Interviewer: A loop phenylalanine stands out in this site, on an FHA domain-containing protein from Cyanophyceae.

The target is: MITCTACGYDQNLDNTEFCTICGSELPVAVATSPTTPHSTSPTIIQPTVLPTPETNYPPVDTQSYPGNTSTTAKLLPKQTNAPLPEFIIENNAVVGIFDQDTGPVDIDLETFFGGETVSRNHAEIYWESGMWKVKDLGSTNGVFIKNQGQTRFSSRITVPTLLKSDDEVAFGKVRFVFKNI

The starting 92-residue minibinder is: PPEEPLDEEELEALREYLAVLRRYFPIQARLVEMHYRESRTPEEFYEAIFRIYKVLLRNPPSYSVRRELARIMKMFWRFYKRHKEERRRRQQ

In silico complex, binder last:
């Protein structure tokens, strides 16, 4: 029996390539990693499963949106080898981590380096009164801004705060450059 | 299939989701169909959908497809919460 590392289901048949519950790729024995049998389920024996996303997908469809809306912005990750090259924001986006109790978010940072510091409902980036703003939604580790030309991030924001093009914004430990369009 | 049938709004959202998945993630589309057949309650079905969604986030499609999936997930989450609340009321 193989334990799925994504959802924790431990009744997958041996040599099954995909979890029967969630469809995640399983660490099957055909791979070169031996498994140590344990009598108790969900023991994490494997080293960190690489979340390299190239399997099972055709080439990524790259779509640009022509700029006929004044309410579009981007977040560009500062970390190398980020799971996505950008997030596009139209009007607003909630930043956080998906959880079935609190719901999906528009910008999910779970798979980013430092994502463990991101709250489920961490922040919102939104267009209001002709400007982009960010507000903290009650995060544990805070939201921080480094304005263009500054060398340090601010203290954590406590009120809705203006976000200008080329500012850096951090959600916990995860950092981005903000671009308006 | 869930013992409490999904209503028309839920079925329309599911058809829309499967259309996207069949086009870009055919394996996951089959798994969603399997979970629909195997789940006993709507809550179990939506929980399976959410687990599959977290896997999709690790290997995201183009940004436009990801946004479409996220939009549909907001609908599924609303449906899920409704079923959870109704079941909670019945267990009193």
């Amino acid at each position: 029996m193989i334990t799925c590392t994504a959802c924790g289901y431990d009744q997958n048949l041996d040599n099954t390539e995909f979890c029967t519950i969630c469809g995640s790729e399983l660490p099957v024995a055909v791979a070169t990693s031996p498994t140590t049998p344990h009598s108790t389920s969900p023991t994490i024996i494997q080293p960190t499963v690489l979340p390299t996303p190239e399997t099972n997908y055709p080439p990524v469809d790259t779509q640009s949106y022509p700029g006929n809306t004044s309410t579009t912005a981007k977040l560009l990750p500062k970390q190398t080898n980020a799971p996505l090259p950008e997030f596009i924001i139209e009007n607003n986006a909630v930043v956080g981590i998906f959880d079935q109790d609190t719901g999906p978010v528009d910008i999910d940072l779970e798979t980013f380096f430092g994502g463990e510091t991101v709250s489920r409902n961490h922040a919102e980036i939104y267009w209001e009164s002709g400007m982009w703003k960010v507000k903290d939604l009650g995060s544990t580790n805070g939201v921080f801004i480094k304005n263009q030309g500054q060398t340090r991030f601010s203290s954590r924001i406590t009120v809705p705060t203006l976000l200008k093009s080329d500012d850096e914004v951090a959600f916990g430990k995860v950092r981005f450059v903000f671009k308006n369009i | 299939p869930p013992e409490e049938p999904l209503d028309e709004e839920e079925l329309e959202a599911l058809r829309e989701y499967l259309a996207v998945l069949r086009r870009y993630f055919p394996i996951q589309a089959r798994l969603v169909e399997m979970h629909y057949r195997e789940s006993r309650t709507p809550e179990e079905f939506y929980e399976a959908i959410f687990r599959i969604y977290k896997v999709l986030l690790r290997n995201p499609p183009s940004y436009s497809v990801r946004r479409e999936l996220a939009r549909i997930m907001k609908m599924f989450w609303r449906f899920y919460k409704r079923h959870k609340e109704e079941r909670r009321r019945r267990q009193q």

How do they meet?

Designer: The binder's third helix covers that residue, target Phe98, while its fourth runs along the loop that follows. These structures and binding effects are model predictions, so experiments could show something different.

Interviewer: Would leucine in place of binder Arg58, with asparagine in place of Trp77, mature affinity?

Designer: No, predicted affinity erodes sharply. Arg58 rests on target Thr111, while Trp77 lies across target Asp101 through Pro104 and hydrogen-bonds to the Gln100 backbone. Asparagine probably cannot cover that surface, but the mutant has no reliable pose to inspect.

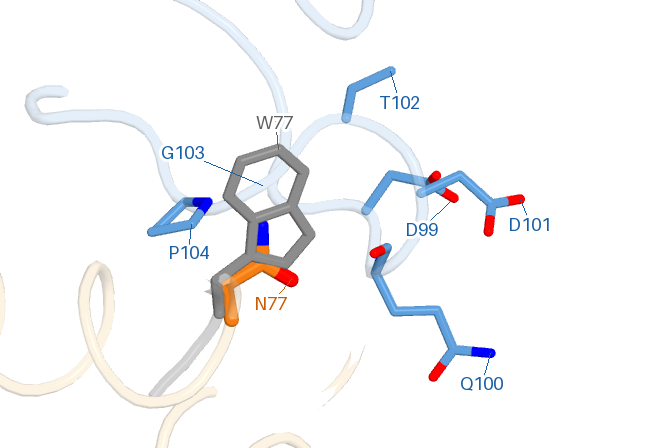
Asparagine (orange) in place of binder Trp77 (gray), with target Asp99 through Pro104 in blue. Only one of the repeated predictions is pictured each time, with dashes for its possible hydrogen bonds; the description keeps to bonds found in a majority of the models.

Interviewer: What do isoleucine in place of Phe50 and tyrosine in place of Asn59 do to affinity?

Designer: They reduce it, in the model. Phe50 touches target Phe98 and Gln100, whereas isoleucine reaches only Phe98, so the ring's breadth may matter. Position 59 makes no lasting contact either way.

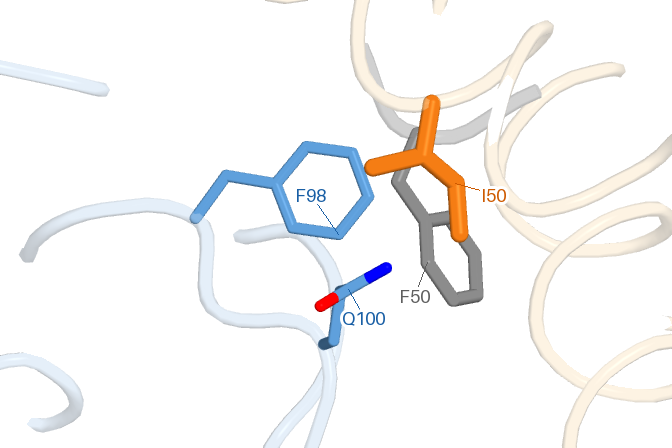
Isoleucine in place of Phe50, with target Phe98 and Gln100.

Interviewer: How does threonine in place of Gln28, plus glutamine in place of Trp77, compare with the best design so far?

Designer: It falls far short in predicted affinity, with no dependable pose. Gln28 only grazes target Gly23, making the lost tryptophan the likelier cause.

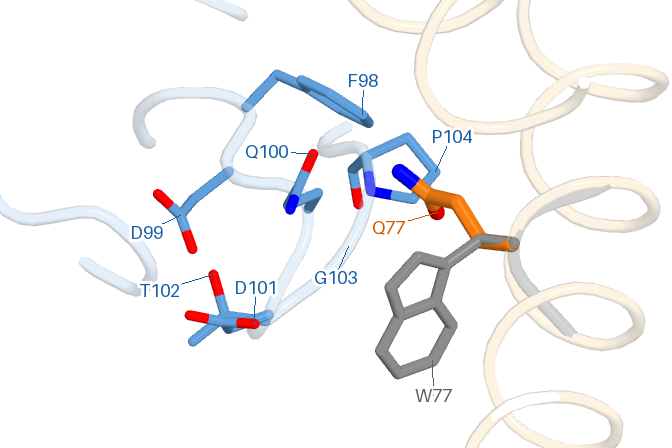
Glutamine in place of Trp77, overlaid on the earlier pose, with target Phe98 through Pro104.

Interviewer: Would valine in place of Ile52, again with glutamine in place of Trp77, bind weaker or stronger?

Designer: Much weaker, the model suggests, and no clear pose emerges. Shortening Ile52 could loosen its contact with target Cys22. Still, every mutant with an amide at 77 fares this way, which implicates the missing ring without isolating it.

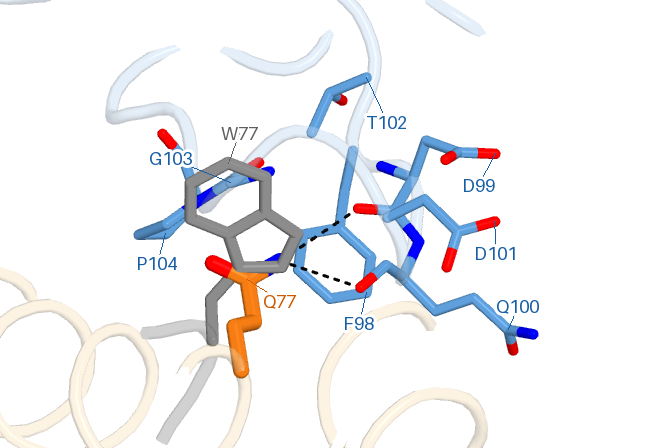
Glutamine in place of Trp77, with target Phe98 through Pro104.

Interviewer: Do glutamate in place of Ile27 and valine in place of Ala70 disrupt association?

Designer: No, predicted association is greatly promoted, and this becomes the best design so far. The binder shifts, position 27 gives up target Phe18, and Val70 brushes target Val105 and Asp106, where alanine has no stable contact. Such light contacts don't explain so large a gain, and neither mutation can be credited alone.

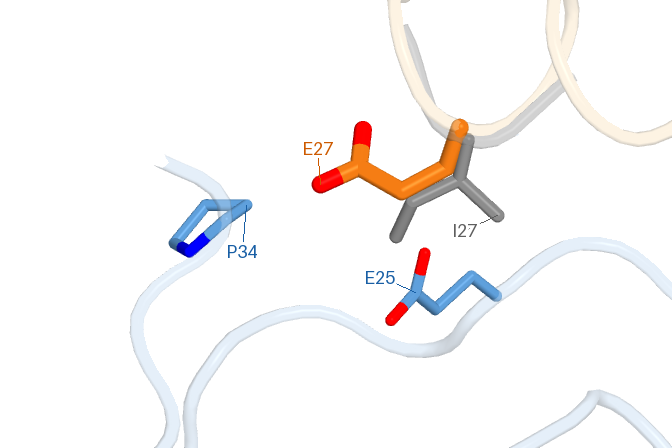
Glutamate in place of Ile27, old binder overlaid on the new pose, with target Glu25 and Pro34.

Interviewer: Lysine in place of Glu12 and phenylalanine in place of Leu57: good idea or bad?

Designer: Neither, really. Modelled binding holds steady, so they aren't kept. Position 12 stays off the target, and losing Leu57's contact with target Asp108 appears tolerable.

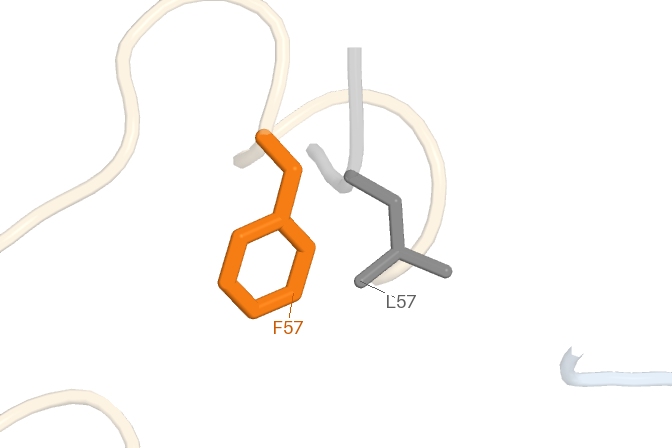
Phenylalanine in place of Leu57, overlaid, with no target residue close enough to draw.

Interviewer: Would glutamate in place of Arg67 count as affinity maturation?

Designer: No, computed affinity stays flat, and arginine remains. Its starting salt bridge with target Glu90 has already faded to a glancing touch, and glutamate makes no stable contact, which may be why reversing the charge is harmless.

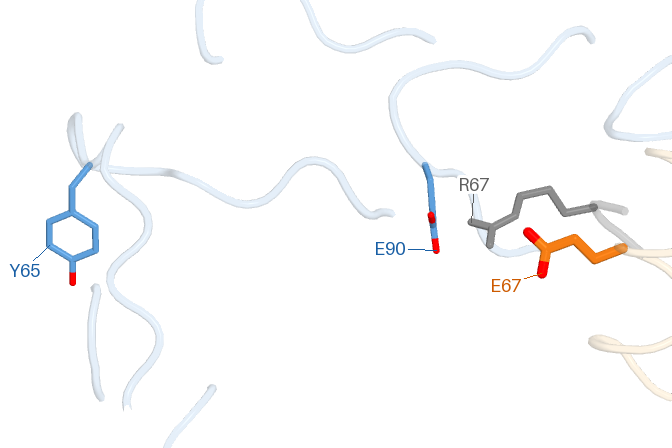
Glutamate in place of Arg67, with target Tyr65 and Glu90.

Interviewer: What happens to affinity with valine in place of Leu57 and glycine in place of Val70?

Designer: It is predicted to drop steeply. Position 57 leaves target Asp108, and position 70 leaves target Val105 and Asp106. Since phenylalanine at 57 also loses its contact without harm, suspicion falls on glycine, whose flexibility tends to destabilize helices.

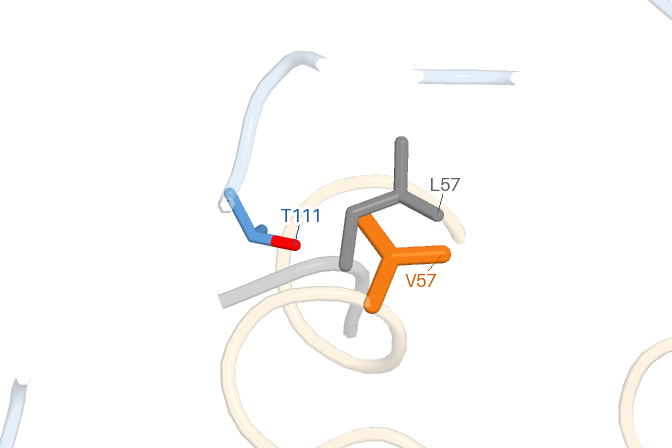
Valine in place of Leu57, overlaid, with target Thr111.

Interviewer: How does methionine in place of Arg67 measure up?

Designer: It closely matches the best design so far in predicted affinity and isn't adopted. The faint touch on target Glu90 goes, and binder Arg66 settles against target Phe87, as it does with glutamate. Position 67 seems indifferent to charge.

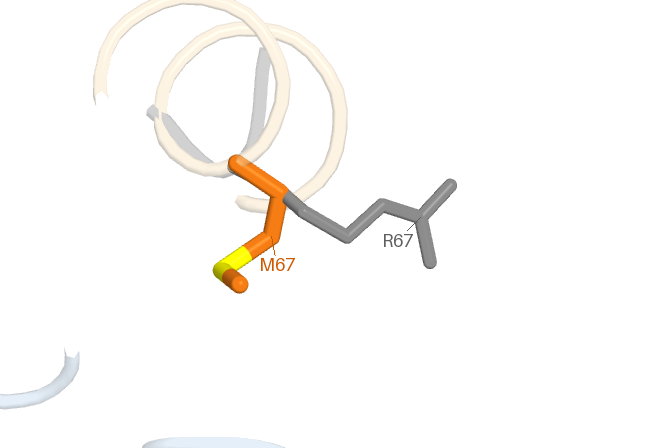
Methionine in place of Arg67, overlaid, with no target residue close enough to draw.

Interviewer: Would tyrosine in place of Val55 bind weaker or stronger?

Designer: Stronger, by prediction, and it carries forward. Valine sits against target Ile21, while tyrosine finds no steady partner in the shifted pose. The gain belongs to this mutation, but the contacts don't explain it.

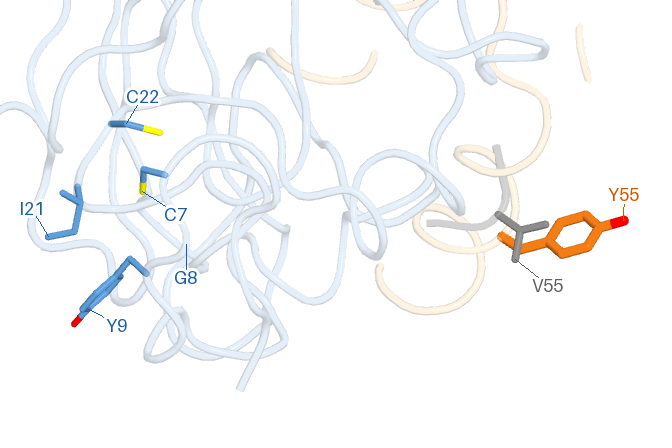
Tyrosine in place of Val55, with target Tyr9, Ile21 and Cys22.

Interviewer: Do aspartate in place of Tyr63 and leucine in place of Val70 disrupt association?

Designer: No, modelled association is unaffected, and neither is retained. Tyr63 leans on target Ile88 and Glu90; aspartate lies along target Glu86, Phe87 and Ile88, hydrogen-bonding to the Ile88 backbone. Leu70 meets target Asp106, but binder Met73 and Lys74 leave target Pro104, so gains and losses may cancel.

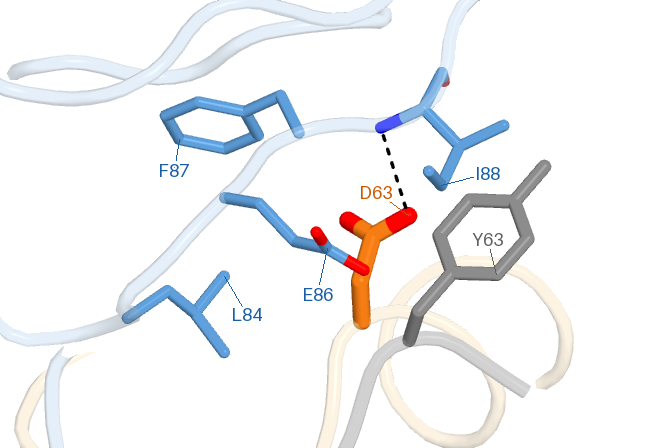
Aspartate in place of Tyr63, overlaid, with target Leu84 and Glu86 through Ile88.

Interviewer: Leucine in place of Arg66 and leucine in place of Trp77: good or bad for binding?

Designer: Bad; predicted binding drops. Leu66 only skims target Leu84, which arginine presses against. Leu77 still touches target Gln100 and Gly103, but loses the backbone hydrogen bond and the rest of tryptophan's footprint. Being hydrophobic is apparently not enough there, though either mutation could contribute.

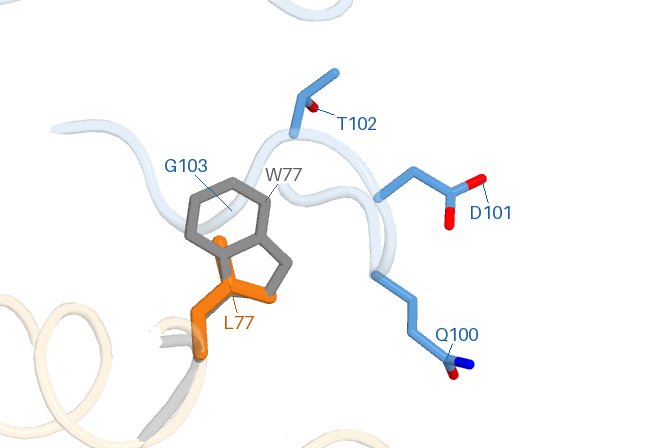
Leucine in place of Trp77, overlaid, with target Gln100 through Gly103.

Interviewer: Would leucine in place of Phe50, with histidine in place of Lys74, mature affinity?

Designer: No, computed affinity erodes badly, and the binder takes a different pose. Leu50 still meets target Phe98 and Gln100. His74 stays on target Pro104 but trades the salt bridge with target Asp106 for a hydrogen bond. Histidine is shorter than lysine and mostly neutral, so the lost charge may matter, as may the lost ring at 50.

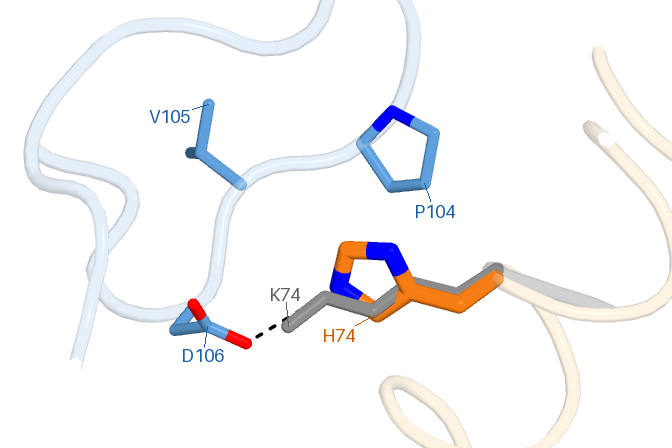
Histidine in place of Lys74, overlaid, with target Pro104, Val105 and Asp106.

Interviewer: What do leucine in place of Pro60 and aspartate in place of Tyr63 do to affinity?

Designer: They raise it in the prediction, and both are kept. Leu60, like proline, rests on target Leu84. Asp63 again gives up target Glu90 and bonds to the target's Ile88 backbone, while binder Tyr53, Arg58 and Arg66 pick up target Phe98, Thr111 and Phe87, respectively. Aspartate brings no net gain alongside Leu70, so the benefit may depend on its partner.

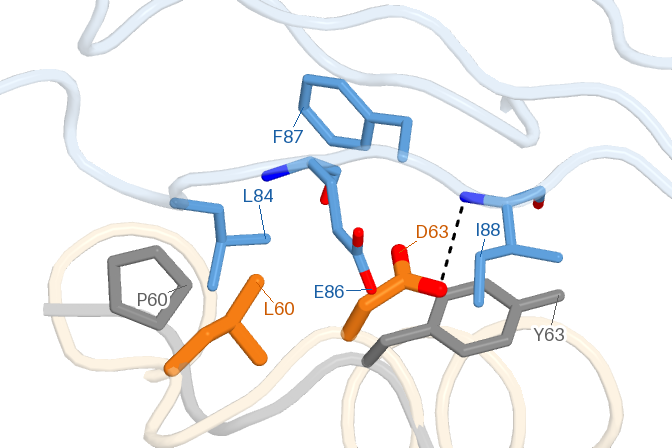
Aspartate in place of Tyr63 and leucine in place of Pro60, overlaid, with target Leu84 and Glu86 through Ile88.

Interviewer: How does lysine in place of Glu3, with isoleucine in place of Met34, compare?

Designer: Its expected affinity closely matches the best design so far, which stands. Neither position holds onto the target, before or after.

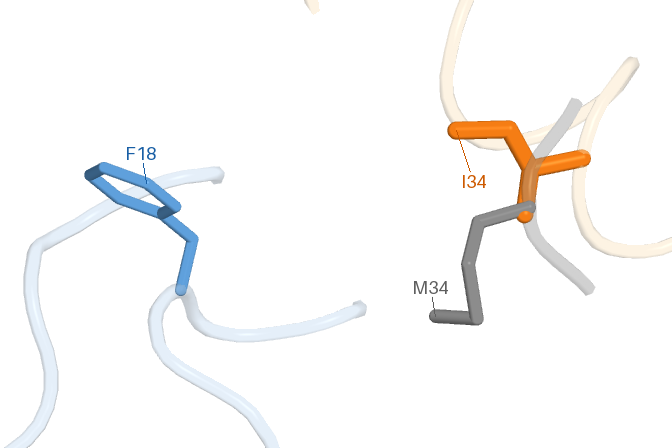
Isoleucine in place of Met34, with target Phe18.

Interviewer: Would lysine in place of Arg30 and phenylalanine in place of Leu31 bind weaker or stronger?

Designer: Probably neither; predicted binding is roughly equal, so they are left out. Position 30 stays unengaged, and position 31 moves from target Thr20 to Ile21, seemingly an even trade.

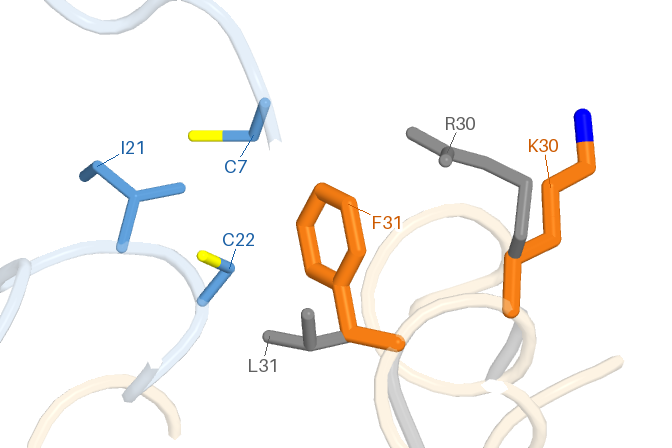
Phenylalanine in place of Leu31 and lysine in place of Arg30, overlaid, with target Cys7, Ile21 and Cys22.

Interviewer: Which design is best overall?

Designer: The one carrying Glu27, Tyr55, Leu60, Asp63 and Val70. It is predicted to bind far better than the start, with a confidently modelled interface.

Its sequence is: PPEEPLDEEELEALREYLAVLRRYFPEQARLVEMHYRESRTPEEFYEAIFRIYKYLLRNLPSDSVRRELVRIMKMFWRFYKRHKEERRRRQQ

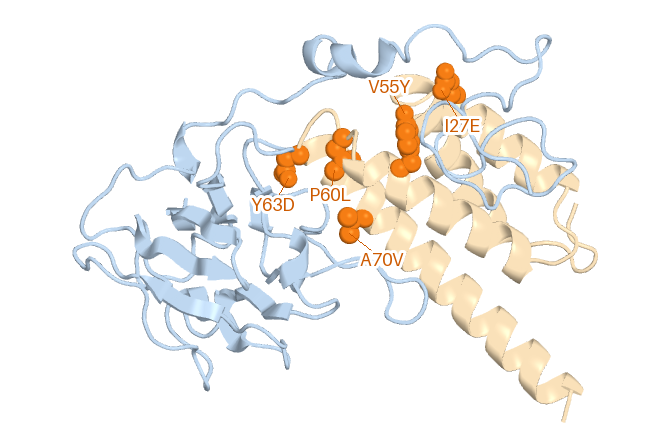
The final complex, target pale blue and binder pale orange, with side chains changed from the start as orange spheres.

Interviewer: So what does this target want from a binder?

Designer: The predictions favor aromatic cover for the target loop from Phe98 to Pro104, supplied by binder Phe50, Tyr53, Trp77 and Tyr80. Tryptophan seems especially apt, offering both a broad face and a hydrogen-bond donor to exposed backbone. Nearby, they favor positively charged Lys74 opposite target Asp106.

Toward target Leu84 through Ile88, they favor hydrophobic Leu60 together with Asp63, a short hydrogen-bond acceptor. They also favor Glu27 paired with Val70, and Tyr55, which ends up against target Cys22, though the reasons are less clear. Binder position 67 tolerates varied chemistry.

They argue against smaller side chains at 77, aliphatic ones at 50, glycine at 70 and histidine at 74. Each warning rests on paired mutations, with the case for keeping Trp77 the most consistent.